The target is GTP cyclohydrolase 1.

Target sequence: MMDKDRIEKAVREILIGIGEDPDREGLIETPKRVAEMYEEIFAGLHKNPLDDVKKFHEEHDNGMIIVKDIPVYSMCEHHLLPFIGVAHVVYIPGGNEVLGLSKLARIVDTVAKKPQLQERLCNEIADVILEAVNSKGIAVVIEAEHLCMTMRGIRKPGSKTVTSALRGLMKTDSQIRMEAISLINGRGL

Starting minibinder: GGSSAAAFFVFLLEFQYYFFSGKLEEFKKYVDEYLKKNKVSERQKLVIEKALEWTRAYSEYKNQ

Modelled complex:
Amino acid sequence: MMDKDRIEKAVREILIGIGEDPDREGLIETPKRVAEMYEEIFAGLHKNPLDDVKKFHEEHDNGMIIVKDIPVYSMCEHHLLPFIGVAHVVYIPGGNEVLGLSKLARIVDTVAKKPQLQERLCNEIADVILEAVNSKGIAVVIEAEHLCMTMRGIRKPGSKTVTSALRGLMKTDSQIRMEAISLINGRGL
Amino acid sequence: GGSSAAAFFVFLLEFQYYFFSGKLEEFKKYVDEYLKKNKVSERQKLVIEKALEWTRAYSEYKNQ
Repeated sequence: MMDKDRIEKAVREILIGIGEDPDREGLIETPKRVAEMYEEIFAGLHKNPLDDVKKFHEEHDNGMIIVKDIPVYSMCEHHLLPFIGVAHVVYIPGGNEVLGLSKLARIVDTVAKKPQLQERLCNEIADVILEAVNSKGIAVVIEAEHLCMTMRGIRKPGSKTVTSALRGLMKTDSQIRMEAISLINGRGL
Repeated sequence: GGSSAAAFFVFLLEFQYYFFSGKLEEFKKYVDEYLKKNKVSERQKLVIEKALEWTRAYSEYKNQ
């Protein structure tokens, strides 16, 4: 699937293009290292995030389920530089189907392992979960720091970009939406 | 001239490798060597500090 030899050649050409000597001791292994890194960080590029999802059938009182602080490590497609942060997920099960906590983290990880935009990542996570459990409502909030903005001086170091995606009752019912937001913004958030 | 900008671009490629591989100790060594060979601007210092912070966090996450 991934053509590592082609990636290695491309990285070598980038080094030549910026005026470096790709054969010097410090750079001789760089093309290989970048290709190895891309194989790992783009491992989700051709995966369906639902393929690894197991559902549990449990009685549920139709309350909200919240999972906070799910790690996000992804690559911004604008500059191919990383962004990191956390995702918060609140959903209302559509019936007796709920996701295990580790499966939510796996969904986030799979969708994040490709060239991304934070807003798109946020919406894709919401859509995957909505389909997986036929949810009555979903809120996904991502807060992340982008290296490209820090490096270019556009933002202060430590600044976070916050995006959200709302589906179902979270989008249409203001009381339910406010409850979900309150759960995400709990103490210390 | 221009070697400083090219050196920092290479730093960013190497950082991404160490960061996504979770190789904190190797990255620390790379940063030490980089700082011996290159003068860095104040903005570059901030990026290097952030890169070390991020690599530490990811290393902990990846090794759980």

All structures and binding effects described here, however plausible, are computed and not measured.

Problem: Does V10F/Y61L leave the starting design's binding intact?

Solution: No, it is predicted to impair binding severely. In the starting binder, Val10 in helix 1 rests against target Leu27, and Tyr61 in helix 3 lies on target Pro71 and Tyr73. The variant has no reliable modelled pose, so crowding at position 10 and loss of the ring at 61 are only possible causes. The starting design remains the baseline, the best design so far.

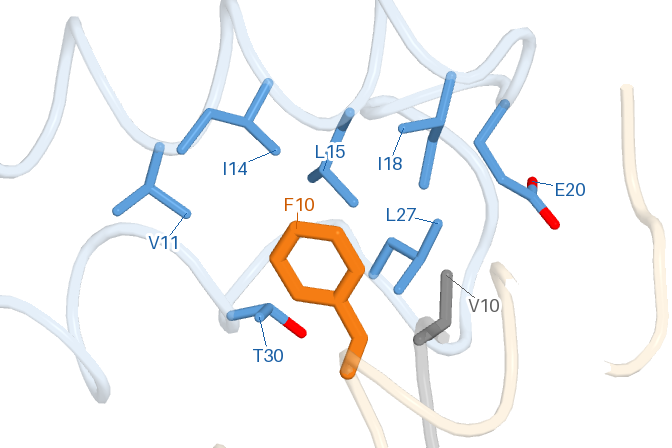
V10F, with the old side chain gray, the new one orange and target residues, including Ile18, Glu20 and Leu27, blue. Here and below, any dashes link polar atoms that lie close in one sampled model; a bond that most other predictions lack is treated as absent in the text.

Problem: I'm curious whether L13K/Y61T leaves the target bound more firmly than the baseline does.

Solution: No, less firmly, by prediction. Binder Leu13 only grazes target Leu15 and Val34, but lysine would bring a charge near those nonpolar residues, while threonine removes the binder's Tyr61 ring. The pose is again uncertain, and neither mutation can be singled out.

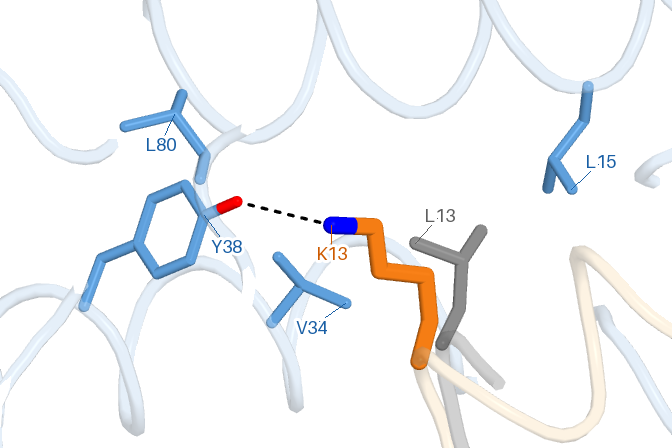
L13K with target Leu15, Val34, Tyr38 and Leu80.

Problem: Assess whether the E53R/A57Q variant is likely to gain or lose affinity.

Solution: It is predicted to gain affinity. In binder helix 3, Glu53 has no lasting target contact, whereas Arg53 forms a salt bridge with target Glu145. Binder Lys50 gives up its own bridge to that residue, settles against target Leu147 and Thr150, and hydrogen-bonds to the threonine. Binder Gln57, like the alanine before it, touches the target only lightly. The new charge pairing is a plausible cause, though it is not tested alone. This variant becomes the baseline.

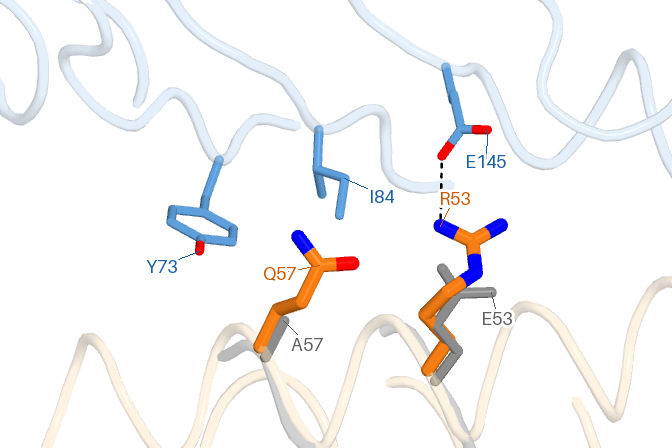
E53R/A57Q with target Tyr73, Ile84 and Glu145.

Problem: Is complex formation favoured or disfavoured by L12F/L13I/R53T/K62F?

Solution: Disfavoured, in the model. Binder Phe12 trades the leucine's contact with target Met151 for Leu81, Pro82 and Leu147, while binder Phe15 loses its hold on the latter two. Binder Ile13 packs against target Val34, and binder Phe62 against target Pro71, Val72 and Tyr73. However, the salt bridges from binder Arg53 to target Glu145 and from binder Lys62 to target Glu40 disappear. The added packing apparently fails to repay these losses.

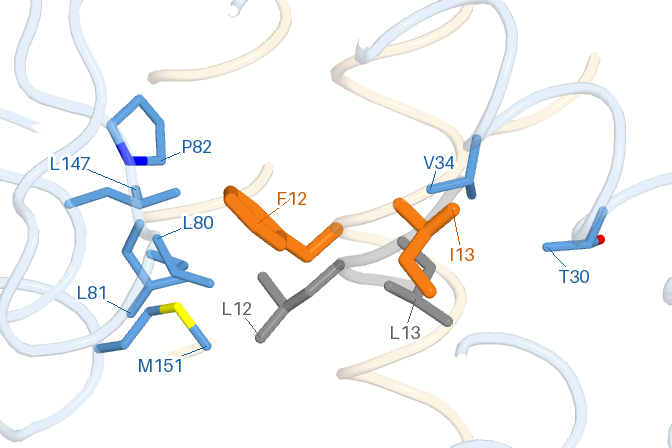
L12F/L13I with target Val34, Leu81, Pro82, Leu147 and Met151.

Problem: Does F20W leave binding intact?

Solution: Yes, and it greatly improves predicted binding. Phe20, in binder helix 1, sits against target Met37, Ile41, Met75 and Pro82. Tryptophan keeps these partners and also reaches target Tyr73 and Ser74. Its larger ring system probably fills this mostly nonpolar site better, outweighing the contact that binder Phe19 loses with target Ile84. Trp20 joins the baseline.

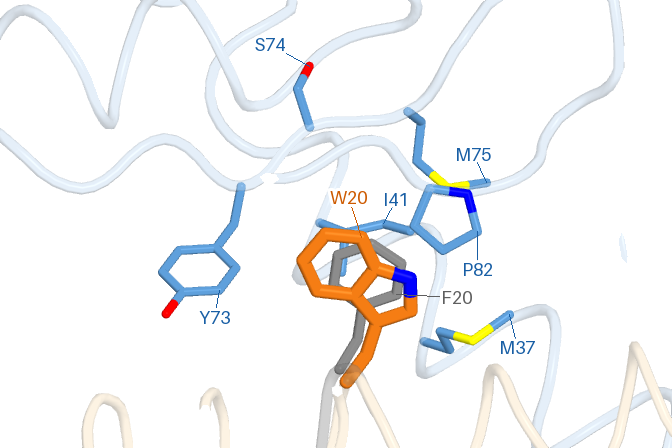
F20W with target Met37, Ile41, Tyr73, Ser74, Met75 and Pro82.

Problem: I would appreciate your insight on whether S41N holds the target more firmly than the baseline does.

Solution: No, about as firmly, by prediction. Position 41 lies in a binder loop, where neither small polar side chain engages the target. The baseline keeps serine.

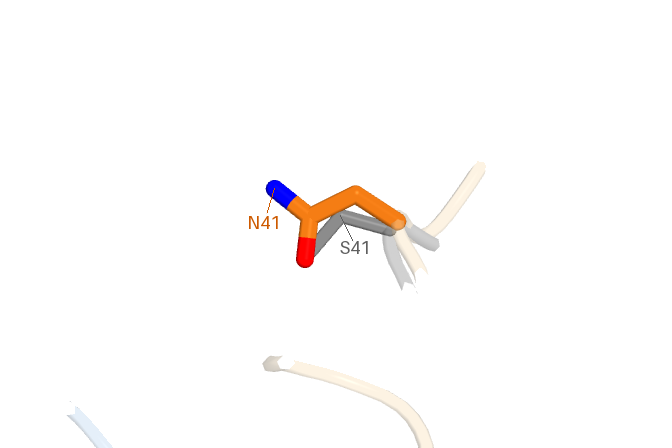
S41N, with no target residue near enough to draw.

Problem: Assess whether the E25K variant is likely to gain or lose affinity.

Solution: Likely neither; predicted affinity holds. The charge reversal is in binder helix 2, where neither residue has a stable target contact. Binder Arg43 loses a hydrogen bond to the backbone of target Met151 at no evident cost. The baseline is unchanged.

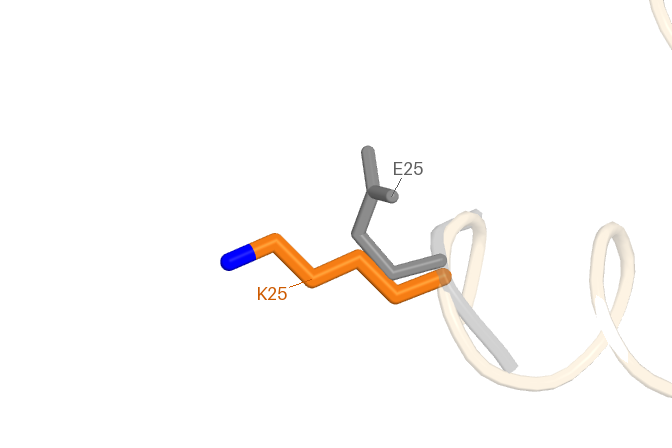
E25K, with no target residue close enough to show.

Problem: Is complex formation favoured or disfavoured by K45L?

Solution: Neither; modelled formation is essentially unaffected. Although binder helix 3 carries much of the interface, neither lysine nor leucine at position 45 engages the target. The same Arg43 hydrogen bond goes missing, and the mutation is not kept.

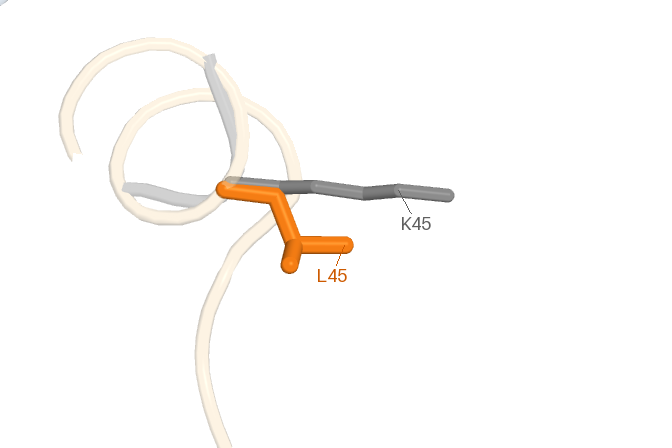
K45L, with no target residue within drawing range.

Problem: Does V10D leave binding intact?

Solution: No, it impairs predicted binding. Binder Val10 packs against target Glu20 and Leu27. Aspartate keeps these contacts and adds a salt bridge to target Arg24, but puts its negative charge beside Glu20. Binder Gln16 also loses its hydrogen bond to the backbone of target Leu80, and binder Val47 leaves target Leu147. Repulsion and these losses may outweigh the new bridge.

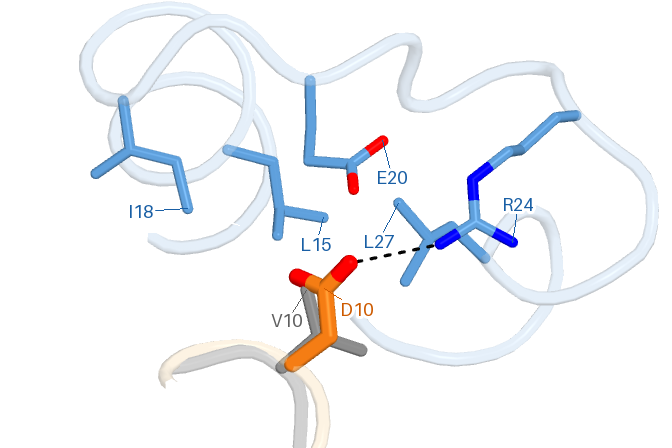
V10D with target Glu20, Arg24 and Leu27.

Problem: I'm curious whether E14Q/W20S leaves the target bound more firmly than the baseline does.

Solution: No, it is expected to bind far less firmly. Binder Gln14 keeps the glutamate's hydrogen bond to target Thr30, but its salt bridge to target Arg33 becomes a hydrogen bond. Binder Ser20 merely brushes target Met37, Glu40 and Ile41, leaving most of the tryptophan's site empty. Given the result for F20W, that vacancy is probably the larger cost.

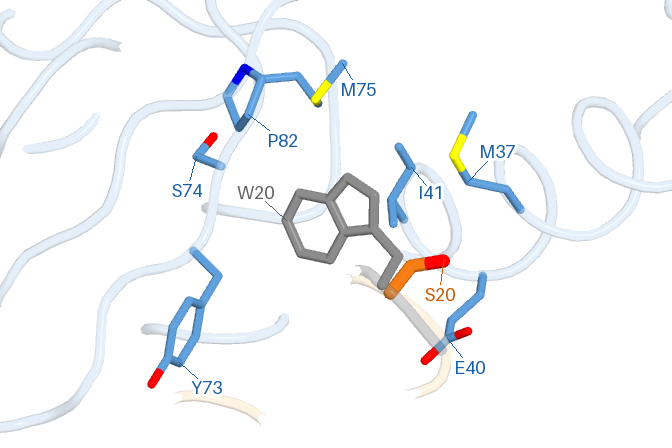
W20S with target Met37, Glu40, Ile41, Tyr73 and Pro82.

Problem: Assess whether the V10Q/F15Y/K50Q/W54M variant is likely to gain or lose affinity.

Solution: A large loss is predicted. Binder Trp54 spans target Pro82, Phe83, Ile84, Glu145, His146 and Leu147, whereas methionine retains only Pro82, Ile84 and Leu147. Binder Tyr15 packs as phenylalanine does. New hydrogen bonds link binder Gln10 to target Arg24, and binder Gln50 to target Glu145 and the His146 backbone. They seem not to replace a broad aromatic surface, though the mutations cannot be weighed separately.

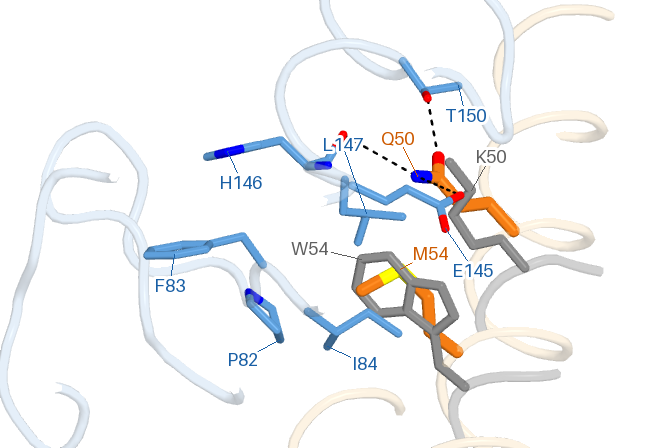
W54M/K50Q with target Pro82, Phe83, Ile84, Glu145, His146, Leu147 and Thr150.

Problem: Is complex formation favoured or disfavoured by Q16T?

Solution: Strongly disfavoured, by prediction. Binder Gln16 reaches from helix 1 to pack against target Met37 and Pro82 and hydrogen-bond to the Leu80 backbone. The shorter, branched threonine loses all of this and only skims target Met75. Binder Trp20 also parts from target Pro82. The site appears to need both glutamine's reach and its polar tip.

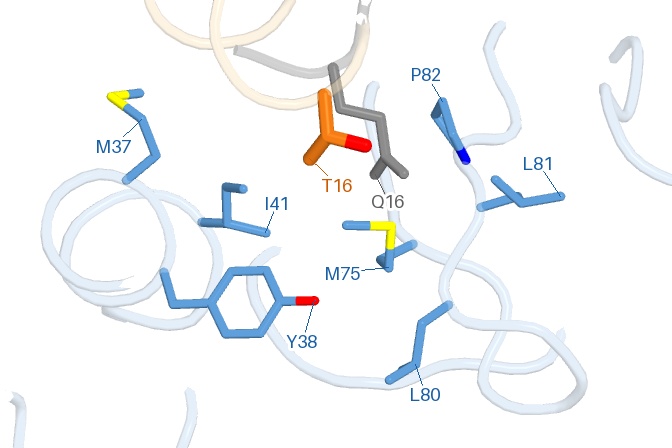
Q16T with target Met37, Met75, Leu80 and Pro82.

Problem: Does W20V/K50R/W54R/Y61I leave binding intact?

Solution: No, predicted binding suffers badly. The binder loses the rings of Trp20, Trp54 and Tyr61 together, and arginine at 54 would bring charge to a largely nonpolar patch. Arginine at 50 preserves the charge there. With no trustworthy pose, blaming the lost aromatic packing remains an inference.

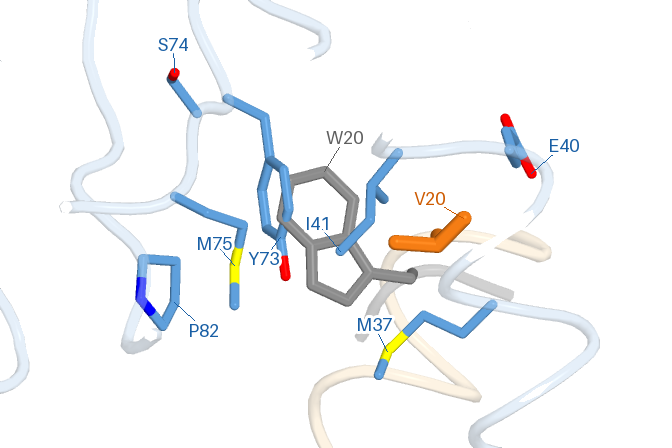
W20V with target Met37, Ile41, Tyr73, Met75 and Pro82.

Problem: I'm curious whether K37E holds the target more firmly than the baseline does.

Solution: No, the computed binding is about as firm. Neither charge at this position in binder helix 2 makes a steady target contact, and the binder's Arg43 hydrogen bond again proves dispensable. The baseline stays.

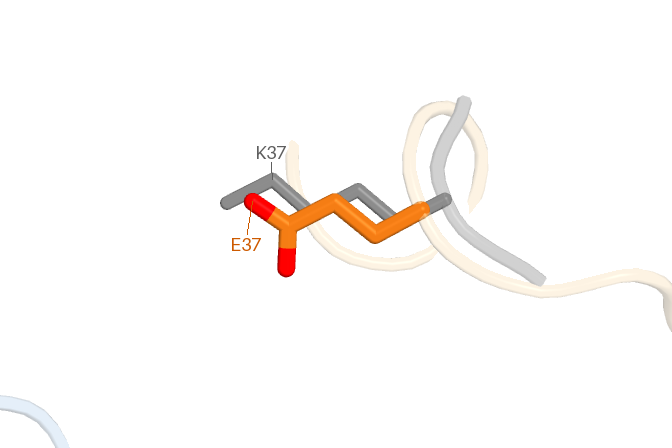
K37E, with no target residue nearby to draw.

Problem: Assess whether the V10E/W54F/Q57L/Y58T variant is likely to gain or lose affinity.

Solution: It is expected to lose much affinity. Binder Glu10, like aspartate, pairs with target Arg24 but approaches the like-charged Glu20. Binder Phe54 covers less than tryptophan, missing target Phe83, His146 and Leu147. Binder Leu57 exchanges the hydrogen bond that Gln57 now makes to target Tyr73 for packing on Ile84, while binder Thr58 still touches Tyr73. Several of these changes could contribute.

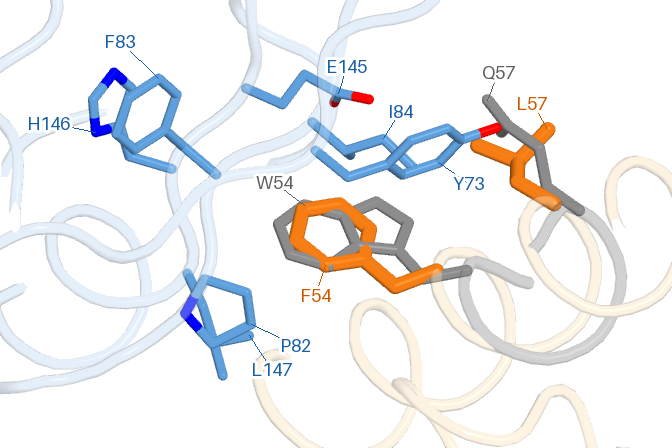
W54F/Q57L with target Tyr73, Phe83, Ile84, His146 and Leu147.

Problem: Is complex formation favoured or disfavoured by W20F/L46F/Q57E/S59D?

Solution: Heavily disfavoured, in the model. Binder Phe20 reaches only target Met37, Glu40 and Ile41, and binder Phe15 and Phe19 both leave target Pro82. Binder Glu57 loses the hydrogen bond to target Tyr73, and position 59 stays out of contact. Binder Phe46 gains packing on target Thr150, Pro157 and Gly158, apparently too little to compensate. Undoing F20W probably explains much of the drop.

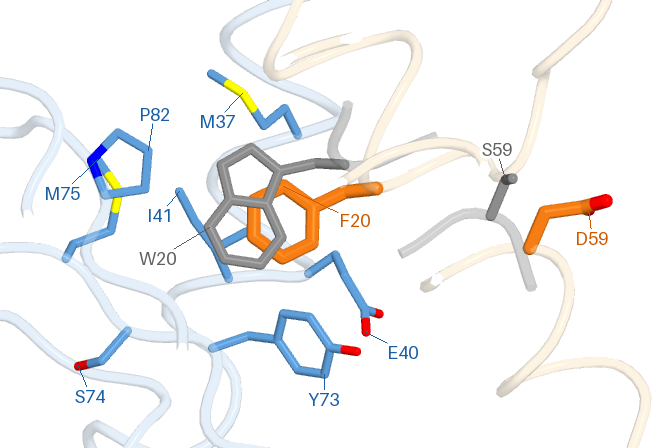
W20F/S59D with target Met37, Glu40, Ile41, Tyr73 and Pro82.

Problem: Does A5P/K28E/K50E/R56K leave binding intact?

Solution: Yes, and it improves predicted binding. Binder positions 5, 28 and 56 have no stable target contacts before or after. Binder Glu50 keeps the lysine's contacts with target Leu147 and Thr150, adds packing on Pro157 and hydrogen-bonds to the Gly158 backbone. It lies near the like-charged target Glu145, but binder Arg53 may offset that repulsion. No variant isolates K50E, so its role is inferred. All four mutations are carried forward.

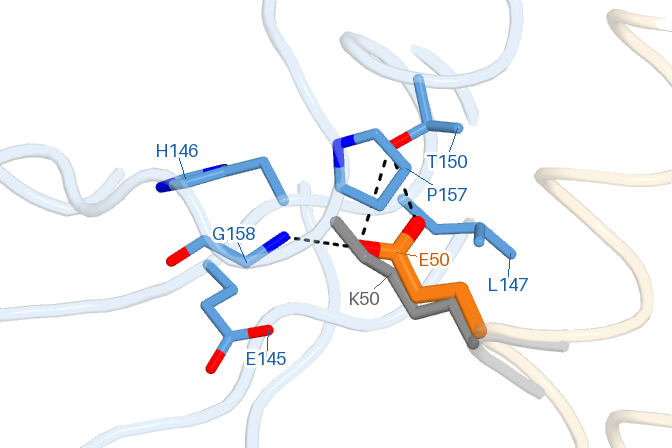
K50E with target Glu145, Leu147, Thr150, Pro157 and Gly158.

The best design overall combines A5P/F20W/K28E/K50E/E53R/R56K/A57Q. Its modelled interface is confident, and its predicted binding is far better than the starting design's.

Final sequence: GGSSPAAFFVFLLEFQYYFWSGKLEEFEKYVDEYLKKNKVSERQKLVIEEALRWTKQYSEYKNQ

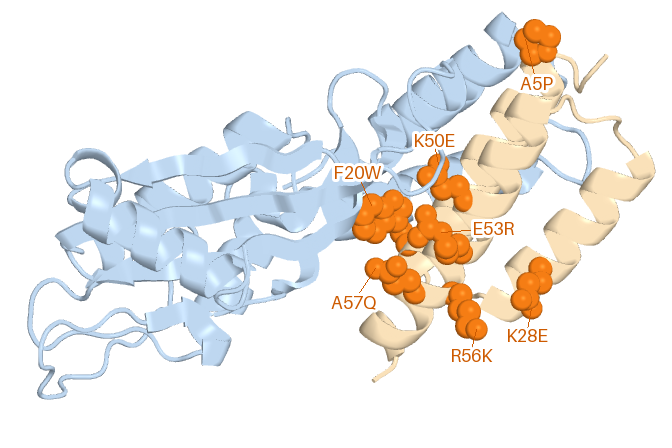
The final complex, with the target pale blue, the binder pale orange and side chains that differ from the start as orange spheres.

The predictions favor a binder whose helices 1 and 3 cover the nonpolar surface around target Tyr73, Pro82 and Leu147. The clearest preferences are tryptophan at binder position 20 and glutamine at 16, which reaches the target's Leu80 backbone. Binder Trp54 and Tyr61 also look important, though they are only replaced alongside other mutations, and Phe15 and Phe19 add to the aromatic packing.

Around this core, the favored design pairs binder Glu14, Arg53 and Lys62 with target Arg33, Glu145 and Glu40, respectively. It also hydrogen-bonds binder Glu50 to target Thr150 and Gly158, and binder Gln57 to target Tyr73. The predictions argue against shrinking the tryptophans, shortening Gln16 or placing an acid at binder position 10, where valine serves well. Changes at binder positions 25, 37, 41 and 45, which do not engage the target, offer no predicted gain.